Mutating an antibody Fv against a cupin domain protein

The target is a cupin domain-containing protein from Alphaproteobacteria. Its binding site spans several beta strands and neighboring loops, with a mixture of charged, polar and hydrophobic side chains. The binder is an antibody Fv, made of the variable domains of a heavy chain (HC) and a light chain (LC). All structures and outcomes described here are computed predictions rather than laboratory measurements.

Target sequence: MPSIRTLRLLSIALDVPISYFFETSDPADVQRYIVRKNSRRLLRLTASGVVKEALTPEGKGQLELYELTLNPGASSGTDFLQHTGEKAGYILSGRLRLWLDNQAHLLEAGDSFRFPSIVPHMFDNPTQQPSRVIWVTTLRQTDSPAG

Starting Fv: VH: DVQLQESGPSLVKPSQTLSLTCSVTGDSITRGLLSWIRKFPGNRLEYMGYVTSSGNPDYNPSLKSRISITRDTSKNQYYLDLNSVTTEDTATYYCANGELEYWGQGTLVTVSA VL: DIVLTQSPATLSVTPGNSVSLSCRASQSVRFFVHWYQQKSHESPRLLIKAAKTLNSGIPSRFSGSGSGTDFTLSINSVETEDFGMYFCQQDKRLLATFGGGTKLEIK

Predicted structure:
């Protein structure tokens, strides 16, 4: 069994947090409800520059939370999104340009939003700084990818 | 409807600070920012920068050491200060909303000794 | 950063004819290109937003097309009131840039 020192060296070499090596250390019932910061699933790393991390456990639920990190110029994609449910969010840091019904809205750290997902929407980071956003989705869509 | 109007001096001497005001009437600036743009002789447009409704500016890198964009939300006014002007700063100056849909009438500023 | 190149620099046209103005971006700006008309002694007037959406109050003889790096403004049956400068503008980034403009003048 490797020592903590050995795991730290591997963490540095592989560029992963040390928690990567401690999968499922929590009891099973905690894993049903809780996601630890260092145990988040990385759901998407795209050429568009959006990093999407799940903040809610896997499985069926009516709410899904994500932390999005948008590098400069990153976007939800080339097409407007449209599907069932609602989306809401909160800007942790940086800025987000949110397009709703063909109108752009610049959001800054501390700003929040909520809209029906059937409203055509997309988002991007049109600035030179990274953006971090809490993104909330209800009801899993089956027709189009969510940003 | 939103209306924007620039005001300030039409003549500024080299090395001085050019100071302009944009007065906004009607609805507040939608989508959270106000922009300054200038048009040089010869019809070249240059985006100078913006300030958000929360007071956070960003500037064209070519100007960032000389430019300041600020606002007074109680007066619904926005300000451009451009320091250390030269004759190359002679231009018509415009304020506009973030989408660049609503523009002021423009004010010609000449920098001359 | 993102450079917009407009061509031609000057376009002479007889009223009634149709024209197309070109705007090319140095990198993809997707659909974040907008078109403006500026007549002498006037402020710029937004014609087309998001590459192809006609702005409110703009005559239907104006239209836009393109995506990515190549964009076109078309004017069907040019009227005498259409002469002036035309600019493209991108806002893929908030610090926008403008093209160098096309002067539309009477032939």
């Amino acid at each position: 069994m490797p020592s903590i020192r050995t795991l730290r060296l591997l963490s540095i070499a592989l560029d992963v947090p040390i928690s990567y090596f401690f999968e499922t250390s929590d009891p099973a019932d905690v894993q049903r409800y809780i996601v630890r910061k260092n145990s988040r699933r990385l759901l998407r790393l795209t050429a568009s520059g959006v990093v999407k991390e799940a903040l809610t456990p896997e499985g069926k639920g009516q709410l899904e939370l994500y932390e999005l990190t948008l590098n400069p110029g990153a976007s939800s994609g080339t097409d407007f999104l449209q599907h069932t449910g609602e989306k809401a969010g909160y800007i942790l840091s940086g800025r987000l340009r949110l397009w709703l019904d063909n109108q752009a809205h610049l959001l800054e750290a501390g700003d929040s939003f909520r809209f029906p997902s059937i409203v055509p929407h997309m988002f991007d980071n049109p600035t030179q700084q990274p953006s971090r956003v809490i993104w909330v989705t209800t009801l899993r869509q089956t027709d189009s990818p969510a940003g | 409807d939103v209306q924007l109007q620039e005001s300030g001096p039409s003549l500024v001497k080299p090395s001085q600070t050019l100071s302009l005001t944009c007065s906004v009437t009607g609805d507040s600036i939608t989508r959270g920012l106000l922009s300054w743009i200038r048009k040089f002789p010869g019809n070249r447009l240059e985006y100078m920068g913006y300030v958000t409704s929360s007071g956070n500016p960003d500037y064209n890198p070519s100007l960032k050491s000389r430019i300041s964009i600020t606002r007074d939300t109680s007066k619904n006014q926005y300000y451009l200060d451009l320091n250390s002007v030269t004759t190359e700063d002679t231009a018509t100056y415009y304020c506009a909303n973030g989408e660049l849909e609503y523009w002021g009438q423009g004010t010609l500023v000449t920098v001359s000794a | 950063d993102i450079v917009l190149t407009q061509s031609p620099a000057t376009l002479s046209v007889t009223p009634g004819n149709s024209v197309s103005l070109s705007c090319r971006a140095s990198q993809s700006v997707r659909f974040f290109v907008h078109w403006y008309q500026q007549k002498s002694h006037e402020s710029p007037r937004l014609l087309i937003k998001a590459a192809k959406t006609l702005n409110s109050g703009i005559p239907s003889r104006f239209s836009g097309s393109g995506s990515g790096t190549d964009f076109t403004l078309s004017i069907n049956s040019v009227e005498t009131e259409d002469f002036g400068m035309y600019f493209c503008q991108q806002d893929k980034r908030l610090l926008a840039t403008f093209g160098g403009g096309t002067k539309l003048e009477i032939k």

Residues are numbered sequentially along each chain, not by an antibody convention. Binder residues carry the prefix HC or LC, and residues without a prefix belong to the target.

In the starting model, HC Tyr50 hydrogen bonds to Arg95, while HC Thr52, HC Ser54 and HC Asn56, also in CDR-H2, hydrogen bond to Glu108. HC Leu33 and LC Leu94 both rest against Leu106. CDR-L1 reaches Gly77, Phe80, Trp99 and Met122, and CDR-L3 meets Arg97 and Pro126. Each mutant is made from the best design so far, called the incumbent, and is compared with it.

The first mutation, HC S54T, is predicted to diminish binding. HC Ser54 hydrogen bonds to Glu108, but the threonine mutant cannot be placed reliably on the target, so its contacts are unknown. Threonine keeps the hydroxyl and adds a methyl group, which may crowd the loop or turn the hydroxyl away from the carboxylate. The starting design remains the incumbent.

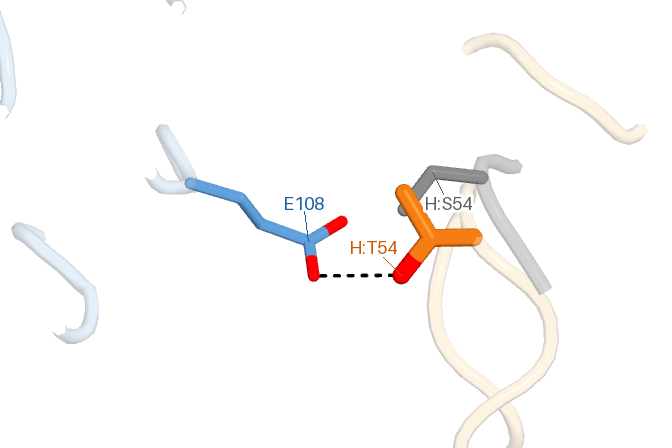
HC S54T is shown beside Glu108, with the old side chain in gray, the new one in orange and target residues in blue. Dashes in these pictures mark polar contacts in a single prediction; some don't hold up in repeat predictions, and the text doesn't count them.

With LC F31I, predicted affinity is about the same. The phenylalanine in CDR-L1 lies against Phe80 and Met122, whereas isoleucine keeps only Phe80. Elsewhere, HC Asn56 loses its hydrogen bond to Glu108. Neither contact appears essential, and the mutation is not kept.

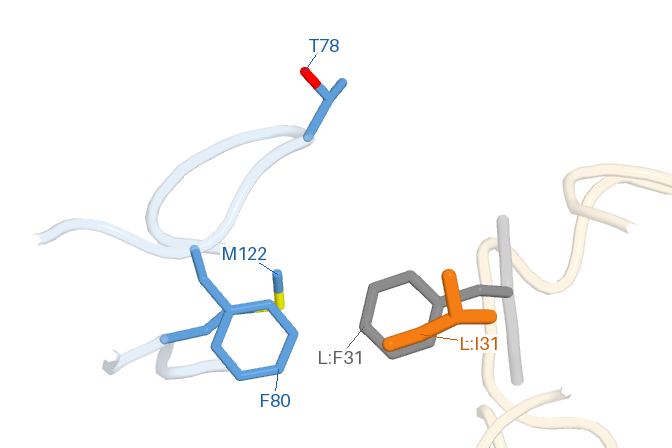
LC F31I is shown with Thr78, Phe80 and Met122.

LC D91N also leaves predicted binding essentially unchanged and is set aside. Both aspartate and asparagine hydrogen bond to Arg97 through their backbone. A main-chain bond can survive a change of side chain, which probably explains why removing the negative charge matters so little here.

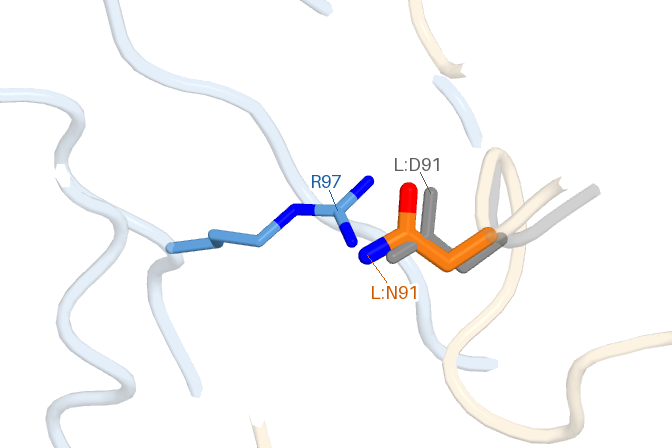
LC D91N is shown with Arg97.

The LC L94M mutant is level with the incumbent in predicted affinity and does not replace it. Like leucine, methionine lies against Leu106 and Pro126, although the main-chain hydrogen bond with Pro126 is lost. HC Tyr50 gains contact with Leu106, and LC Phe32 with Met122. One sizable nonpolar side chain seems able to stand in for another.

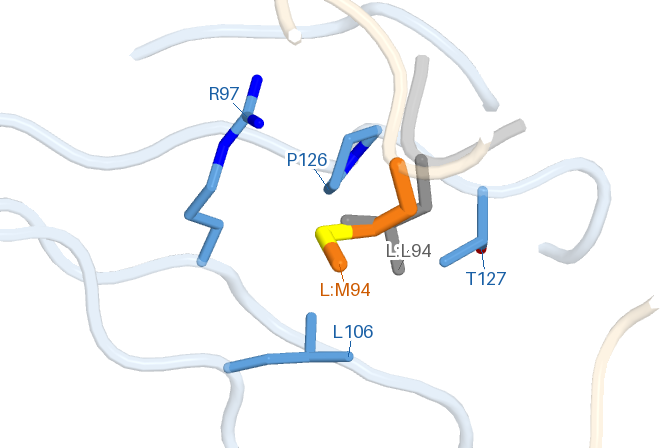
LC L94M is shown with Arg97, Leu106, Pro126 and Thr127.

At the same position, LC L94A is predicted to diminish binding, and it is discarded. No dependable bound arrangement emerges for this mutant. Since methionine is tolerated and alanine is not, the likely requirement is enough hydrophobic bulk to reach Leu106 and Pro126, which a lone methyl group cannot supply.

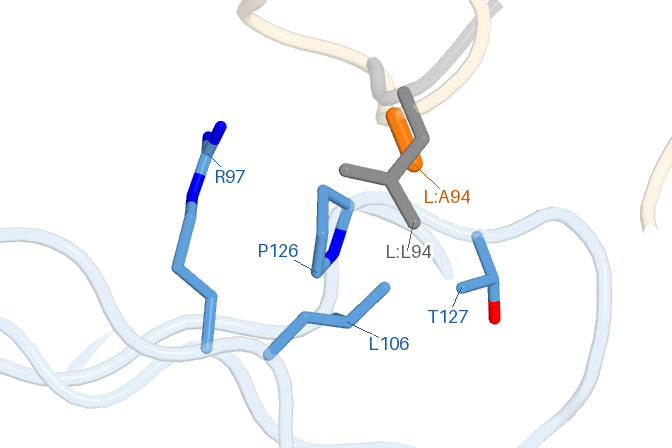
LC L94A is shown with Arg97, Leu106, Pro126 and Thr127.

HC E99Y, in CDR-H3, makes no appreciable difference to predicted affinity. The glutamate only grazes Ala104, and tyrosine settles against it more fully, but LC Leu94 loses its main-chain hydrogen bond with Pro126. The gain and loss may offset each other, or both may be minor. The incumbent stands.

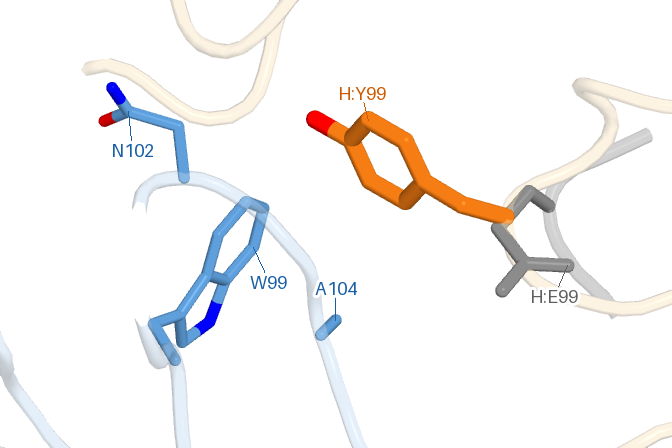
HC E99Y is shown with Trp99, Asn102 and Ala104.

HC L33Y is predicted to boost binding greatly. This CDR-H1 position contacts Leu106 both before and after the mutation. Elsewhere, HC Ser54 gains a backbone hydrogen bond to Glu108, and LC Phe32 comes against Met122. The broad aromatic ring may cover Leu106 better and help seat the neighboring loops, although the contacts alone do not explain so large an effect. This mutant becomes the incumbent.

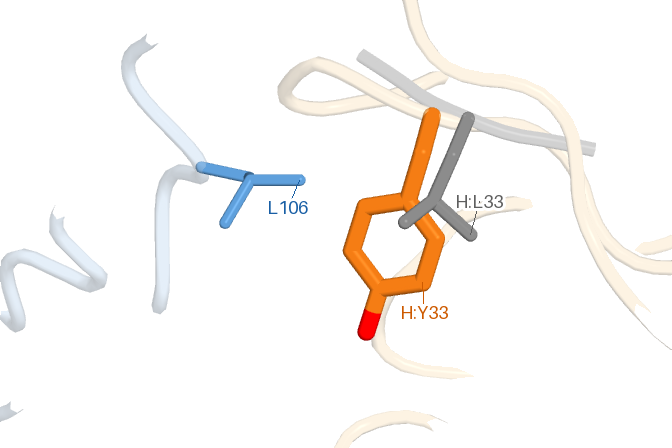
HC L33Y is shown with Leu106.

For LC F31E, predicted affinity is about equal to that of the new incumbent. Here the phenylalanine touches Met122, while glutamate makes no persistent contact with the target. Together with the isoleucine result, this suggests that the position contributes little, even though it lies at the interface. The mutation is dropped.

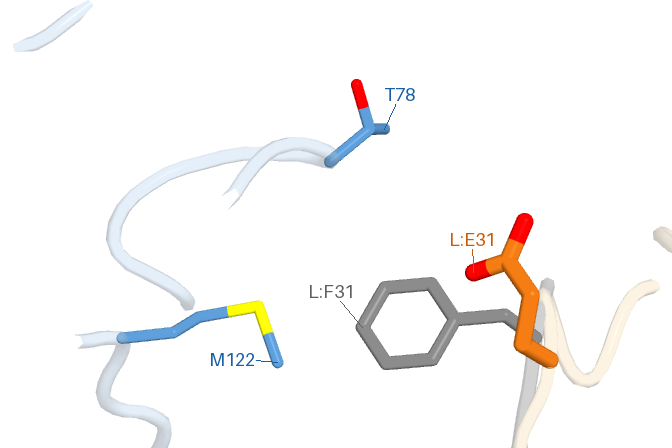
LC F31E is shown with Thr78 and Met122.

Predicted affinity is much lower with HC Y50R, which is rejected. The tyrosine hydrogen bonds to Arg95, and with arginine in its place the model finds no convincing way to dock the Fv. A plausible cause is that the mutation removes a hydrogen-bond partner of Arg95 and puts a second positive charge beside it. Losing the rigid ring may add to the cost.

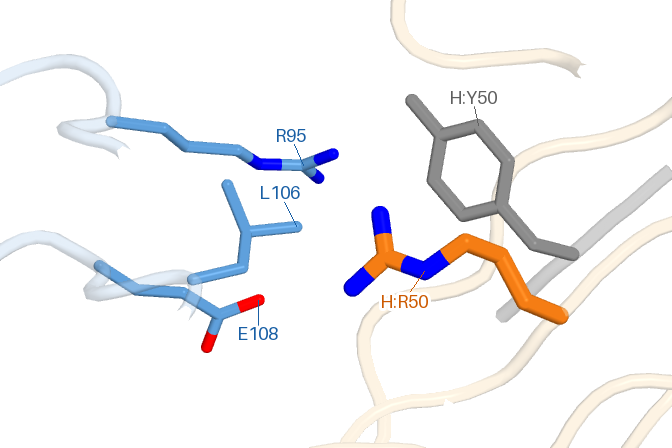
HC Y50R is shown with Arg95, Leu106 and Glu108.

LC R93F is predicted to boost binding. The arginine in CDR-L3 lies against Pro126 alone, whereas phenylalanine also reaches Pro72, Gly73, Thr127 and Gln128. Proline rings and the exposed backbone at glycine make good surfaces for a flat aromatic group, so the gain probably comes from a closer fit across these two target loops. The mutation joins HC L33Y in the incumbent.

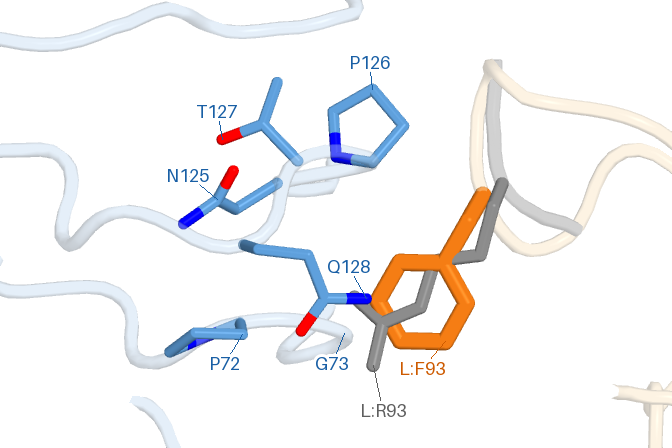
LC R93F is shown with Pro72, Gly73, Asn125, Pro126, Thr127 and Gln128.

HC R31N has little effect on predicted binding and is not carried forward. In the incumbent, this CDR-H1 arginine leans on His105 and forms a main-chain hydrogen bond with Leu106. Asparagine keeps that bond but gives up His105, and the backbone bond from HC Ser54 to Glu108 also disappears. The long side chain appears dispensable.

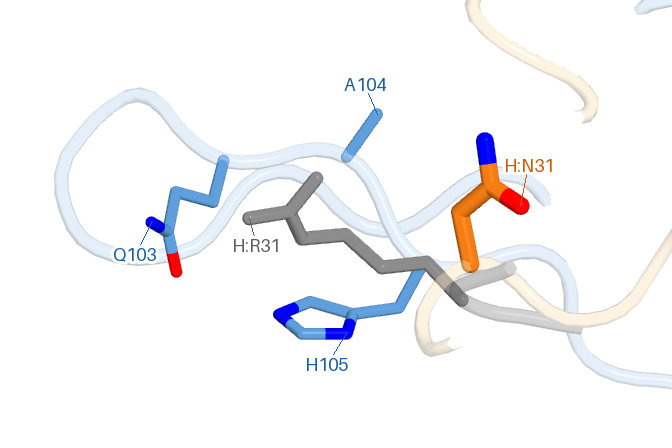
HC R31N is shown with Gln103, Ala104 and His105.

With HC N56E, predicted affinity holds steady, so the incumbent is unchanged. Asparagine hydrogen bonds to Glu108, while glutamate only brushes Arg95 and Glu108. Attraction to the first could balance repulsion from the second, or the side chain may simply be too loosely engaged to matter.

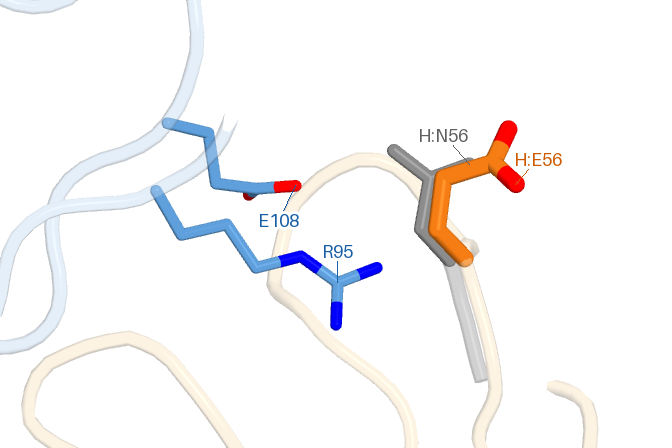
HC N56E is shown with Arg95 and Glu108.

Predicted affinity is higher for LC F32L. The phenylalanine contacts Arg97 and Trp99, and the smaller leucine keeps only Trp99. Nearby, LC Arg30 trades hydrogen bonds to Ser75 and the Gly77 backbone for a salt bridge with Asp124, which also brings it near the like charge of Arg97. HC Ser54 loses its backbone bond to Glu108. Removing the ring may let CDR-L1 settle into a position that favors the salt bridge, though with so many contacts shifting the cause is uncertain. This mutant, which retains HC L33Y and LC R93F, becomes the incumbent.

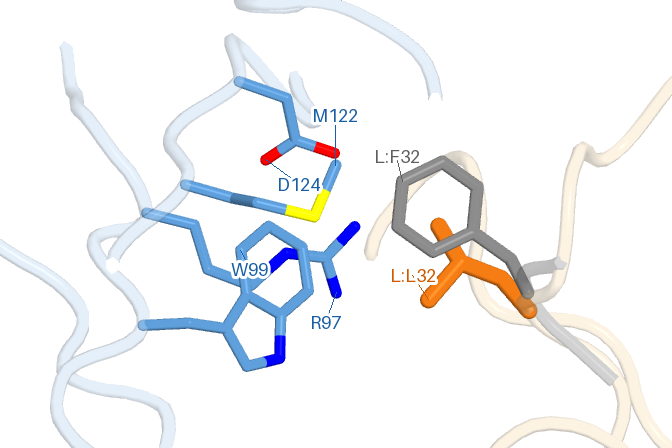
LC F32L is shown with Arg97, Trp99, Met122 and Asp124.

Made again on this background, HC N56E produces no clear change in predicted binding and is not adopted. As before, the hydrogen bond to Glu108 gives way to glancing contact with Arg95 and Glu108. The agreement between the two backgrounds supports the view that this bond is expendable.

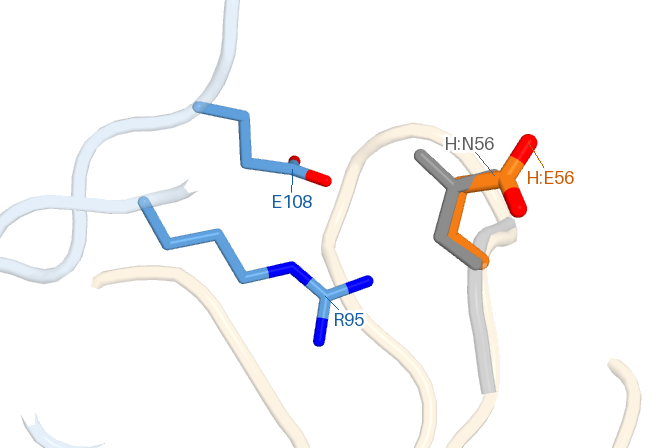
HC N56E is shown with Arg95 and Glu108 in the design carrying LC F32L.

HC S53A leaves predicted affinity much as it was. Serine and alanine both sit at the fringe of Glu108, so removing the hydroxyl breaks no bond to the target. HC Arg31 gains a main-chain hydrogen bond with Leu106, HC Ser54 a backbone bond to Glu108, and HC Glu99 contact with Ala104. These additions bring no evident benefit, and the mutation is not kept.

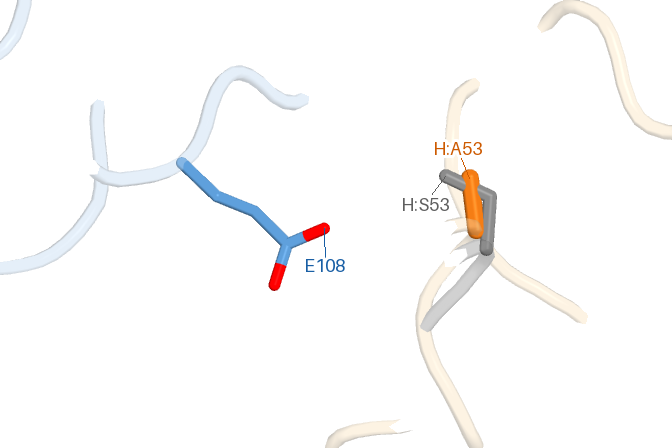
HC S53A is shown with Glu108.

The best design overall therefore carries HC L33Y, LC R93F and LC F32L. Its predicted affinity is much higher than that of the starting Fv, and its interface is modelled with confidence.

Final Fv: VH: DVQLQESGPSLVKPSQTLSLTCSVTGDSITRGYLSWIRKFPGNRLEYMGYVTSSGNPDYNPSLKSRISITRDTSKNQYYLDLNSVTTEDTATYYCANGELEYWGQGTLVTVSA VL: DIVLTQSPATLSVTPGNSVSLSCRASQSVRFLVHWYQQKSHESPRLLIKAAKTLNSGIPSRFSGSGSGTDFTLSINSVETEDFGMYFCQQDKFLLATFGGGTKLEIK

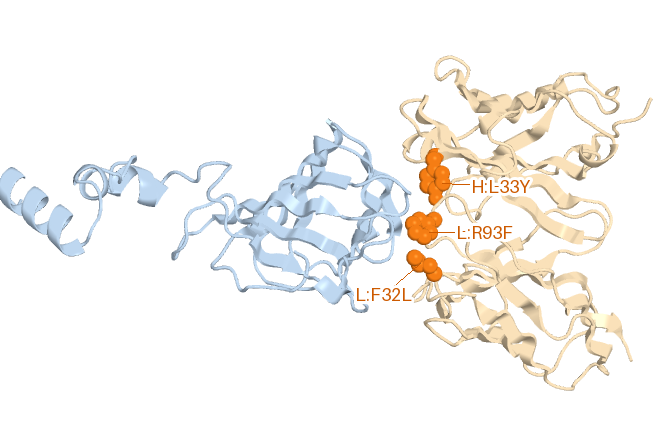
The final complex is shown with the target in pale blue, the binder in pale orange and the side chains that differ from the start as orange spheres.

Against this target, the predictions favor hydrophobic side chains fitted to the surface around Leu106 and Pro126. They prefer tyrosine at HC 33 against Leu106, leucine or methionine at LC 94 against Leu106 and Pro126, and phenylalanine at LC 93 across the Pro72 and Pro126 loops. Larger is not always better, since leucine is preferred to phenylalanine at LC 32 beside Trp99.

The target's charged residues are met by polar partners: HC Tyr50 for Arg95, and the small hydroxyl side chains of HC Thr52 and HC Ser54 for Glu108. In the final model, LC Arg30 forms a salt bridge with Asp124, while Arg97 forms one with LC Asp91 and hydrogen bonds to the CDR-L3 backbone. LC 31, LC 91, HC 31, HC 53, HC 56 and HC 99 tolerate the substitutions tried. The predictions argue against branching at HC 54, shrinking LC 94 to alanine and, most strongly, placing arginine at HC 50 next to Arg95.